# Mutating an antibody Fv against a Nostocales HEPN domain protein

The starting design was an antibody Fv directed at a largely helical site on a HEPN domain-containing protein from Nostocales. Nothing here was made or tested; all structures and binding effects were computed.

Target sequence: MEDYQAAFMERHTDTETLNPIRKIGAMHFGGVTIECLLKAIICNTLPGVTSQNLRTHSYAELLKQHNKLKSKIDNFSEVRKWLDQVENPMGQHFIDMRYSGIEPDELNYKRWLHAYQSIKSWLLRQATQL

Starting design: VH: QVQLQQSGPELVRPGVSVKISCKGSGYTSTNQYMHWVKQSHAESLEWIGVIDLDDRETNYNQKFKDKATMTVDISSSTAYLELARLTSEDSAIYYCARATKLFNLLQYWGQGTLVTVSS VL: DIVMTQTPKFLLVSAGDKVTITCKASQSIQLFVTWYQQKPGQSPKLLIYYSDLRYAGVPDRFTGSGYGTDFTFTISTVQAEDLAVYFCQQLYEKPWTFGGGTKVEIK

Here is the predicted structure of the unmutated complex.
Amino acid sequence: MEDYQAAFMERHTDTETLNPIRKIGAMHFGGVTIECLLKAIICNTLPGVTSQNLRTHSYAELLKQHNKLKSKIDNFSEVRKWLDQVENPMGQHFIDMRYSGIEPDELNYKRWLHAYQSIKSWLLRQATQL
Amino acid sequence: QVQLQQSGPELVRPGVSVKISCKGSGYTSTNQYMHWVKQSHAESLEWIGVIDLDDRETNYNQKFKDKATMTVDISSSTAYLELARLTSEDSAIYYCARATKLFNLLQYWGQGTLVTVSS
Amino acid sequence: DIVMTQTPKFLLVSAGDKVTITCKASQSIQLFVTWYQQKPGQSPKLLIYYSDLRYAGVPDRFTGSGYGTDFTFTISTVQAEDLAVYFCQQLYEKPWTFGGGTKVEIK
């Protein structure tokens, strides 16, 4: 079985290593970091959910597995905005950033970084309450 | 509500073994760990190890590998710490602490079990 | 093993004072530090996790910060009930080692 908690820690390290010098890589791995965190929360708070149920890069598909977490996110528009920004940096999915050669400008990168840090902290708090 | 109740104080001679119990209540799901922590004095905490409450797999701090044995009886919701061949250096308060497997945060602690080894 | 060096060992303060406690890790642990409070005769109680996140029910006067090797725990306006020993613990790499503790007394 995949260890999504360990994967979160490793991808968090990758993201922090790349930020702020390798912005495209940071946006890509930042998205993967939040994907791993969502998967870790789902697997550890819901009985009967395994890695086979979670084979997607879509945050929307992951949240369909966890009605309580999805409801919390849907009820707080700032959190929804952070999550959307992290899933879709610069208007494309974070997984597709690996094909991009176009650097974000500083304002767009700072906006992404704020959303990434905010959603990470928010999800970590929810993980102790679910 | 999660509650951890540990067995009472032990006063023992050097060379014997002691087995401490930690009975849990107020939890209903899998994906739980039980940790054990030694407190030799007010400012000395040491992580002994962790036992998986689902499959009984253990991971020990290497310092305690030959001293401590962690087990669990899932049917009675009771975890055990056995300390072998006690010396005066083993005199301490021993805590059980439970965490979900997510992030290994020691959220719930037992009241502690005082072990005193006297000659 | 990762060594957590906690300072100071002892603080004697007045109610309303600011308390600052530091932990220094022997190698980077990123944000993976927790802080505990142990009141006399009690078990440790989790206050702060992942460097700066307050656990449920923990008052706002308790804060944490830091990244990498240098971590700080602060009580902004200490109260009489905050008399305790405070510990950091790293959760980055097993064994999950603790700092040496800081005894806070209120005069």
């Amino acid at each position: 079985m995949e260890d999504y908690q360990a994967a979160f820690m490793e991808r968090h390290t990758d993201t922090e290593t790349l930020n702020p010098i390798r912005k495209i890589g940071a946006m890509h791995f930042g998205g993967v970091t939040i994907e791993c965190l969502l998967k870790a929360i789902i697997c550890n708070t819901l009985p009967g959910v395994t890695s086979q149920n979670l084979r997607t890069h879509s945050y929307a598909e992951l949240l369909k597995q966890h009605n309580k977490l999805k409801s919390k996110i849907d009820n707080f528009s700032e959190v929804r905005k952070w999550l959307d920004q992290v899933e879709n940096p610069m208007g494309q999915h974070f997984i597709d950033m690996r094909y991009s050669g176009i650097e974000p400008d500083e304002l767009n990168y700072k906006r992404w970084l704020h959303a990434y840090q905010s959603i990470k902290s928010w999800l970590l708090r929810q993980a102790t309450q679910l | 509500q999660v509650q951890l109740q540990q067995s009472g104080p032990e006063l023992v001679r050097p060379g014997v073994s002691v087995k401490i119990s930690c009975k849990g209540s107020g939890y209903t799901s899998t994906n739980q760990y039980m940790h054990w922590v030694k407190q030799s004095h007010a400012e000395s905490l040491e992580w002994i190890g962790v036992i998986d409450l689902d499959d009984r797999e253990t991971n020990y701090n290497q310092k305690f590998k030959d001293k401590a044995t962690m087990t669990v009886d899932i049917s009675s919701s009771t975890a055990y710490l056995e300390l072998a061949r006690l010396t005066s250096e083993d005199s301490a308060i021993y805590y059980c602490a439970r965490a979900t497997k997510l992030f290994n945060l020691l959220q719930y602690w037992g009241q502690g079990t005082l072990v005193t080894v006297s000659s | 093993d990762i060594v957590m060096t906690q300072t100071p060992k002892f603080l004697l303060v007045s109610a309303g004072d600011k308390v600052t406690i530091t932990c220094k890790a022997s190698q980077s642990i990123q944000l993976f530090v927790t802080w505990y409070q142990q009141k006399p005769g009690q078990s440790p109680k989790l206050l702060i996790y992942y460097s700066d996140l307050r656990y449920a029910g923990v008052p706002d006067r308790f804060t944490g910060s830091g990244y990498g090797t240098d971590f700080t725990f602060t009580i902004s306006t200490v109260q009489a009930e905050d008399l305790a020993v405070y510990f950091c613990q790293q959760l980055y790499e097993k064994p999950w080692t603790f700092g040496g503790g800081t005894k806070v007394e209120i005069k």

Numbering is sequential along each chain, and unqualified residues in the contacts below are the target's. In CDR-H3, heavy L102 lay against A40, I41, N44 and A127, and heavy F103 against Q5, L37, L124 and A127. The light chain's CDR-L1 covered M9, H12 and T13, while its CDR-L2 and neighboring Y49 met L124, R125 and T128.

## 1. Heavy T100K + light Y50F

Heavy T100, in CDR-H3, had no stable contact, and light Y50, in CDR-L2, rested on L124. The variant was predicted to bind far better and became the current lead.

Heavy K100 hydrogen-bonded to the backbone of T128 and L130, while light F50 stayed on L124. Lysine's reach and charge probably suited the exposed carbonyls at this helix end, although neither mutation was tried alone.

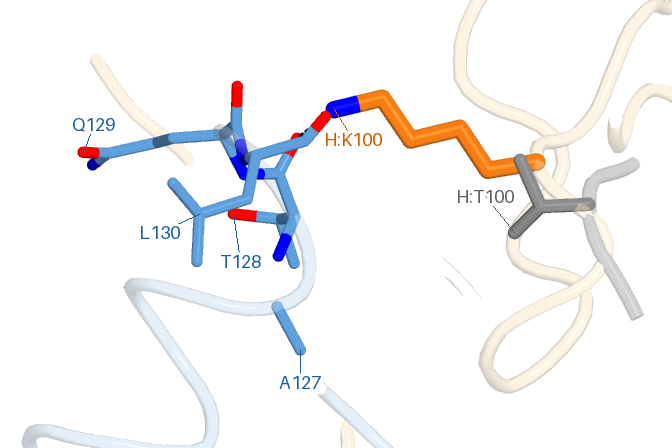
Heavy T100K, with the old side chain in gray, the new one in orange and target A127 to L130 in blue. In every panel, a dashed line is a polar contact in that particular model; some don't hold up in repeat predictions, and the text doesn't count them.

## 2. Light L53F + light Y92I

Light L53, in CDR-L2, touched S121 and L124, and light Y92, in CDR-L3, touched M9. Predicted binding was reduced.

Light F53 reached H12, K120 and L124, but light I92 made no lasting contact. Hydrogen bonds from heavy K100 to T128 and light Q30 to T13 disappeared, suggesting that the larger ring may have shifted the fit.

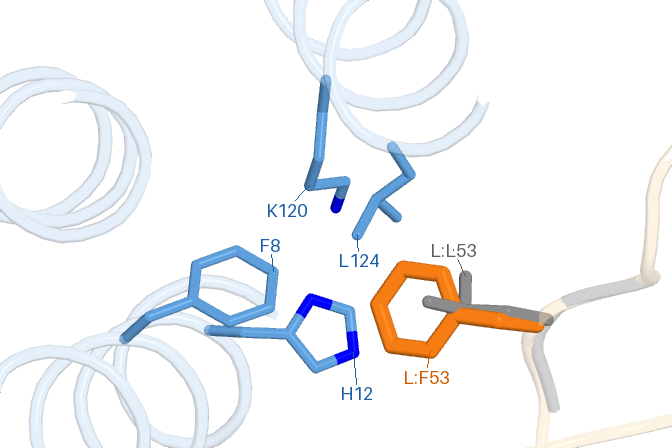
Light L53F near target F8, H12, K120 and L124, with the old binder laid onto the new pose.

## 3. Heavy K100N + light L53Q

Heavy K100 bonded to the backbone of T128 and L130, and light L53 sat against S121 and L124. This pair was predicted to impair binding severely, and the lead was kept.

The variant could not be placed reliably, so its contacts were unknown. Asparagine lacks lysine's length and charge, and glutamine would bring a polar amide beside L124; either could have hurt.

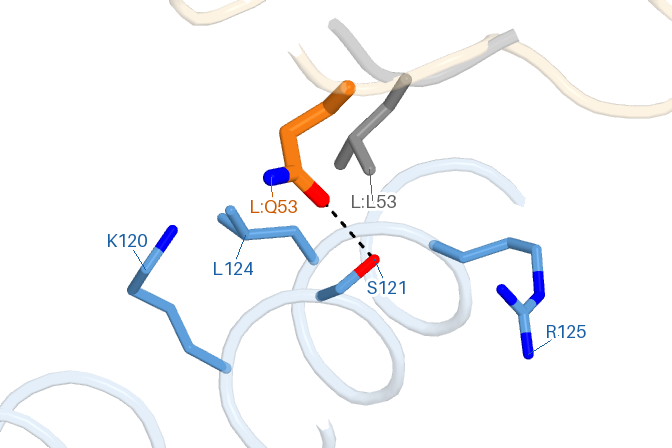
Light L53Q with target K120, S121, L124 and R125.

## 4. Heavy Q107D + light Q30E

Heavy Q107, in CDR-H3, hydrogen-bonded to the T128 backbone, and light Q30, in CDR-L1, to T13. The variant was inferior to the current lead by the score.

Light E30 preserved the T13 bond, but heavy D107 lost hold of the target. A plausible cause was that aspartate is shorter and, when charged, cannot donate a hydrogen bond to a carbonyl.

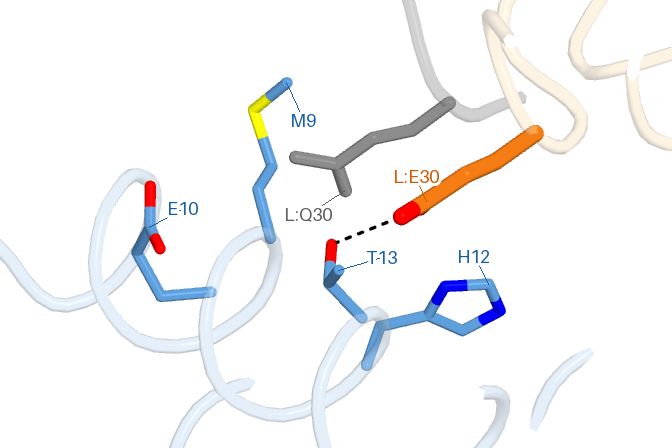
Light Q30E with target M9, E10, H12 and T13.

## 5. Heavy N31K + light L53I

Heavy N31, in CDR-H1, bonded to the N44 backbone, while light L53 contacted S121 and L124. Predicted binding was essentially unchanged, and neither mutation was adopted.

Heavy K31 bonded to the C43 backbone instead and leaned on N44. Light I53 added R125, and light Y49 gained hydrogen bonds. These looked like exchanges of similar chemistry, with the extra contacts bringing no net benefit.

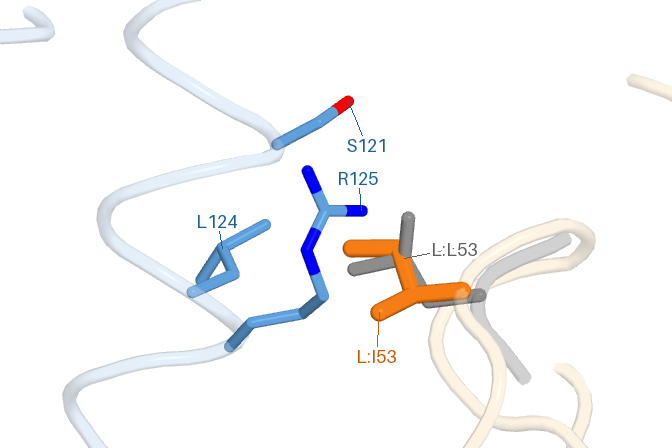
Light L53I with target S121, L124 and R125.

## 6. Heavy K101Y + light F50K

Heavy K101, in CDR-H3, bonded to Q5 through its own backbone, and light F50 covered L124. The variant was predicted to bind much worse than the current lead.

No trustworthy pose emerged. Putting a charged lysine against nonpolar L124 was a likely liability, though the bulky tyrosine could also have disturbed CDR-H3.

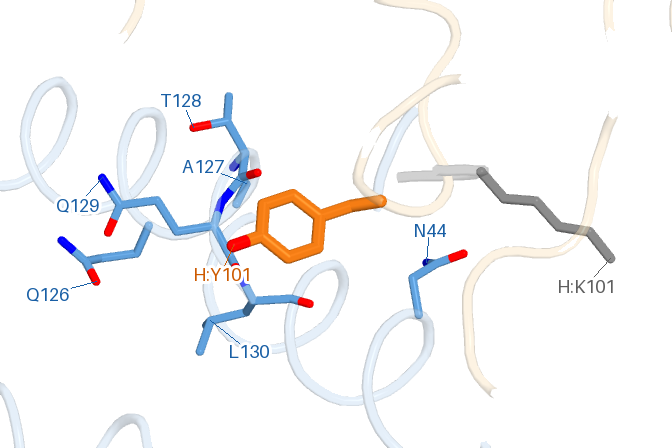
Heavy K101Y near target N44 and Q126 to L130, with the variant laid onto the earlier design's pose.

## 7. Light Y49F + light L53V

Light Y49, a framework residue, lay against R125 and T128, and light L53 against S121 and L124. Together the mutations were predicted to improve binding, and both were carried forward.

Light F49 now met L124 and T128, while light V53 retained the leucine's partners. Light Y55 picked up T128, and heavy F103 picked up M9. Trimming both side chains may have let this nonpolar surface settle more snugly on the helix.

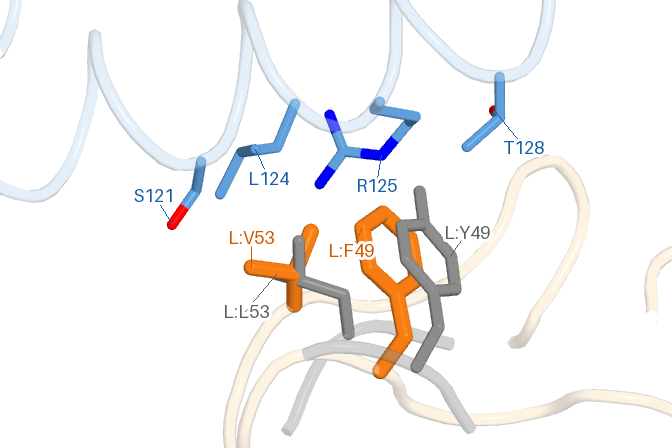
Light L53V and light Y49F with target S121, L124, R125 and T128.

## 8. Heavy L102V + light F32Y

Heavy L102 rested on A40, I41 and N44, and light F32, in CDR-L1, on M9. The variant was predicted to bind worse and was set aside.

Heavy V102 touched N44, T45 and A127 but left A40 and I41. Light Y32 added a hydrogen bond to Q5, while heavy F103 lost its own Q5 bond and its packing on F8 and M9. The lost nonpolar packing probably outweighed the new polar contacts.

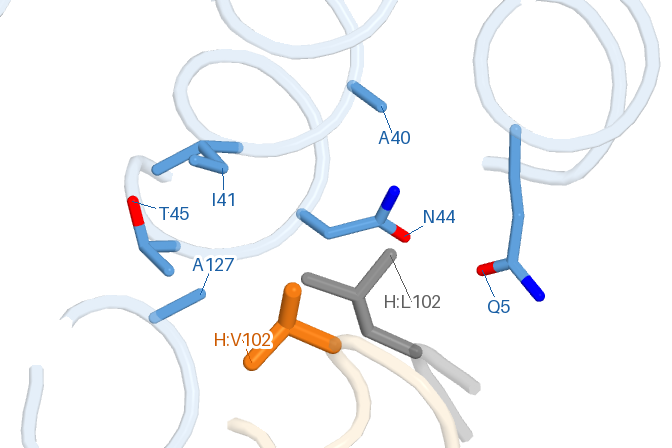
Heavy L102V with target Q5, A40, I41, N44, T45 and A127.

## 9. Heavy L105I + light F32L

Heavy L105, in CDR-H3, only grazed T128, and light F32 lay on M9. Predicted binding was improved, making this variant the current lead.

Heavy I105 had no persistent contact. Light L32 kept M9, and light Q30 and L31 joined it there as heavy F103 let go. The smaller leucine may have helped CDR-L1 close around the methionine, though an indirect effect of heavy I105 remained possible.

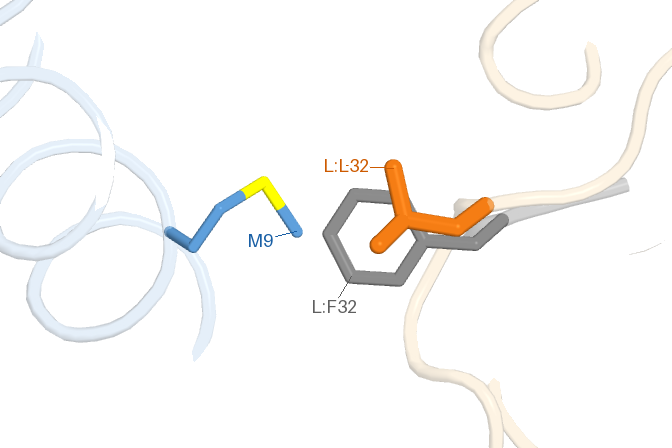
Light F32L with target M9.

## 10. Heavy K100R + heavy F103R

Heavy K100 touched T128 and bonded to the L130 backbone. Heavy F103 nestled among Q5, F8, L37, L124 and A127. By the score, the variant was far inferior to the current lead.

Heavy R100 kept the L130 bond. Heavy R103 stayed on Q5 and formed a salt bridge with D3, but abandoned the nonpolar residues. The ion pair apparently could not pay for vacating that pocket.

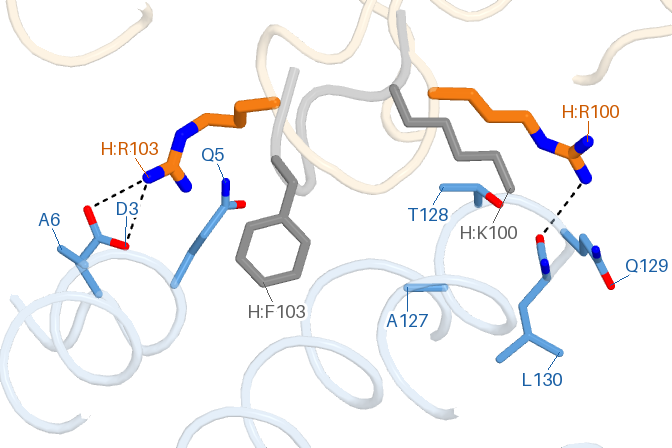
Heavy F103R and heavy K100R with target D3, Q5, A6 and A127 to L130.

## 11. Heavy Y108T + light V53Y

Heavy Y108, in CDR-H3, had no regular target partner, and light V53 touched S121 and L124. Predicted binding was sharply reduced, so the lead stood.

Light Y53 touched the same residues and heavy T108 none, but light Q30 lost M9 and light Y67 lost H12 and E16. The ring may have propped the light chain away, or heavy Y108 may have supported its loop; the contacts did not settle this.

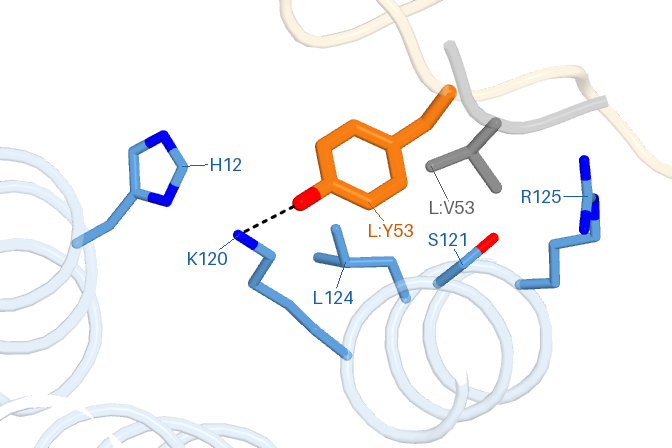
Light V53Y with target H12, K120, S121, L124 and R125.

## 12. Heavy K100E + light Y55Q

Heavy K100 engaged T128 and L130, and light Y55, in CDR-L2, also lay on T128. These mutations were predicted to impair binding greatly and were dropped.

Heavy E100 found no stable partner, light Q55 merely brushed T128, and heavy Q107 lost its packing there. A negative charge likely suited the carbonyl-rich helix end poorly, with the missing aromatic ring perhaps adding to the cost.

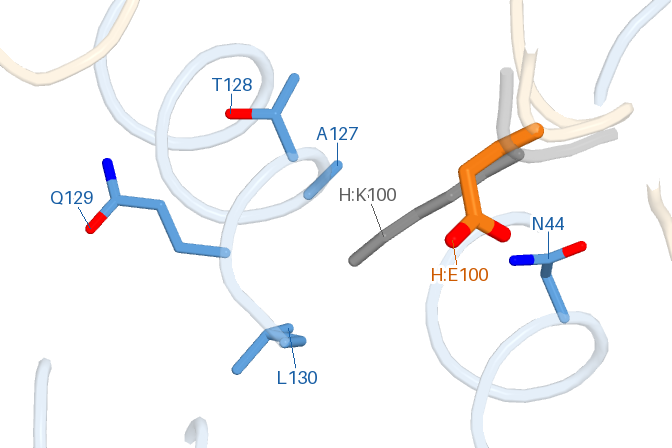
Heavy K100E with target N44 and A127 to L130.

## 13. Heavy F103T + light L31T

Heavy F103 occupied the pocket lined by F8, L37 and L124, and light L31, in CDR-L1, covered M9 and H12. The variant was predicted to bind worse than the current lead.

Both threonines made only glancing contacts, probably being too small and polar for these surfaces. A new salt bridge between light D52 and K120 did not make up the difference.

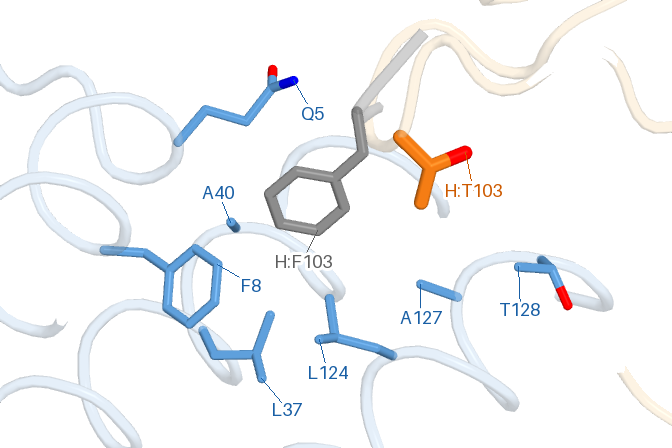
Heavy F103T with target Q5, F8, L37, A40, L124, A127 and T128.

## 14. Heavy F103I + light F50L

Heavy F103 and light F50 both contacted F8 and L124, with the former also reaching Q5, L37 and A127. Predicted binding was reduced, and both phenylalanines were retained.

Heavy I103 held only L124 and A127, and light L50 only L124. With both off F8, nonpolar character alone seemed insufficient without the reach of a ring.

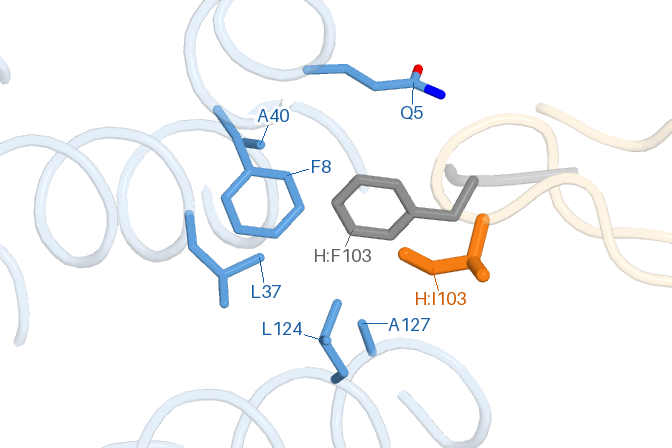
Heavy F103I with target Q5, F8, L37, A40, L124 and A127.

## 15. Heavy K100R + heavy F103G

Heavy K100 held T128 and L130, while heavy F103 filled its pocket and bonded to Q5 through its backbone. The variant was inferior by the score.

Heavy R100 hydrogen-bonded to the backbone of T128, Q129 and L130, but heavy G103 kept only the Q5 bond. The emptied pocket probably cost more than the arginine's bonds returned.

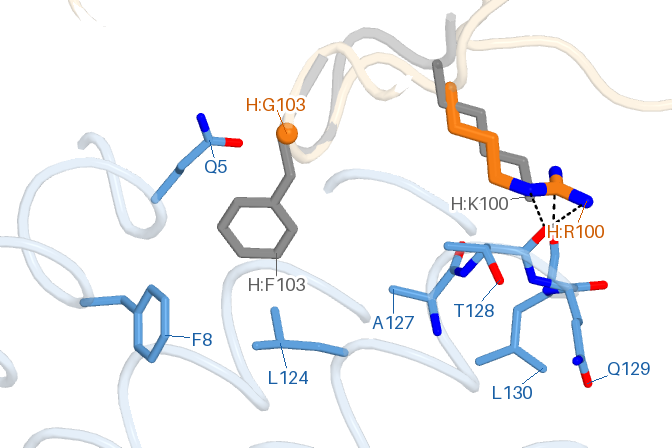
Heavy K100R and heavy F103G with target Q5, F8, L124 and A127 to L130.

## What the target wants

Variant 9 was the best overall, with a confidently modelled interface and far better predicted binding than the start. It carried heavy T100K + L105I and light F32L + Y49F + Y50F + L53V.

Final design: VH: QVQLQQSGPELVRPGVSVKISCKGSGYTSTNQYMHWVKQSHAESLEWIGVIDLDDRETNYNQKFKDKATMTVDISSSTAYLELARLTSEDSAIYYCARAKKLFNILQYWGQGTLVTVSS VL: DIVMTQTPKFLLVSAGDKVTITCKASQSIQLLVTWYQQKPGQSPKLLIFFSDVRYAGVPDRFTGSGYGTDFTFTISTVQAEDLAVYFCQQLYEKPWTFGGGTKVEIK

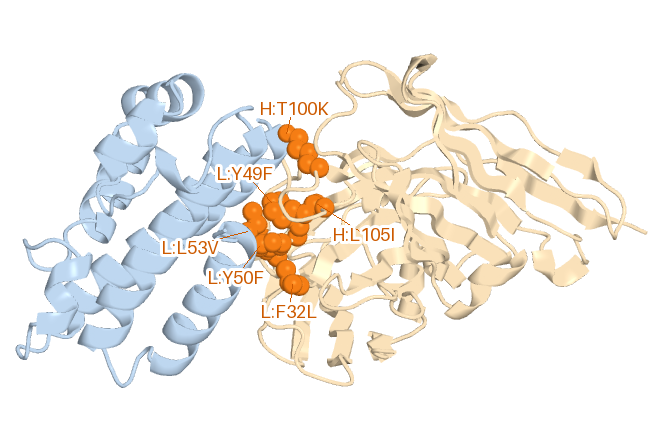
The final complex, with the target in pale blue, the binder in pale orange and side chains that differ from the start as orange spheres.

Mutations came in pairs, so single-position preferences remain inferences. The predictions favored a nonpolar core: phenylalanine at heavy 103 among target F8, L37, L124 and A127, and leucine at heavy 102 on A40 and I41. Around target L124, they favored phenylalanines at light 49 and 50 and a compact aliphatic residue at light 53. Leucines at light 31 and 32 suited target M9.

At the target's helix end, T128 to L130, they favored a long, positive hydrogen-bond donor at heavy 100, supported by heavy Q107 and light Y55. Arginine also bonded there but was only tried alongside the loss of heavy F103.

The predictions argued against acids at heavy 100 or 107, rings at light 53, polar or charged side chains against target L124, and giving up nonpolar packing for a peripheral salt bridge.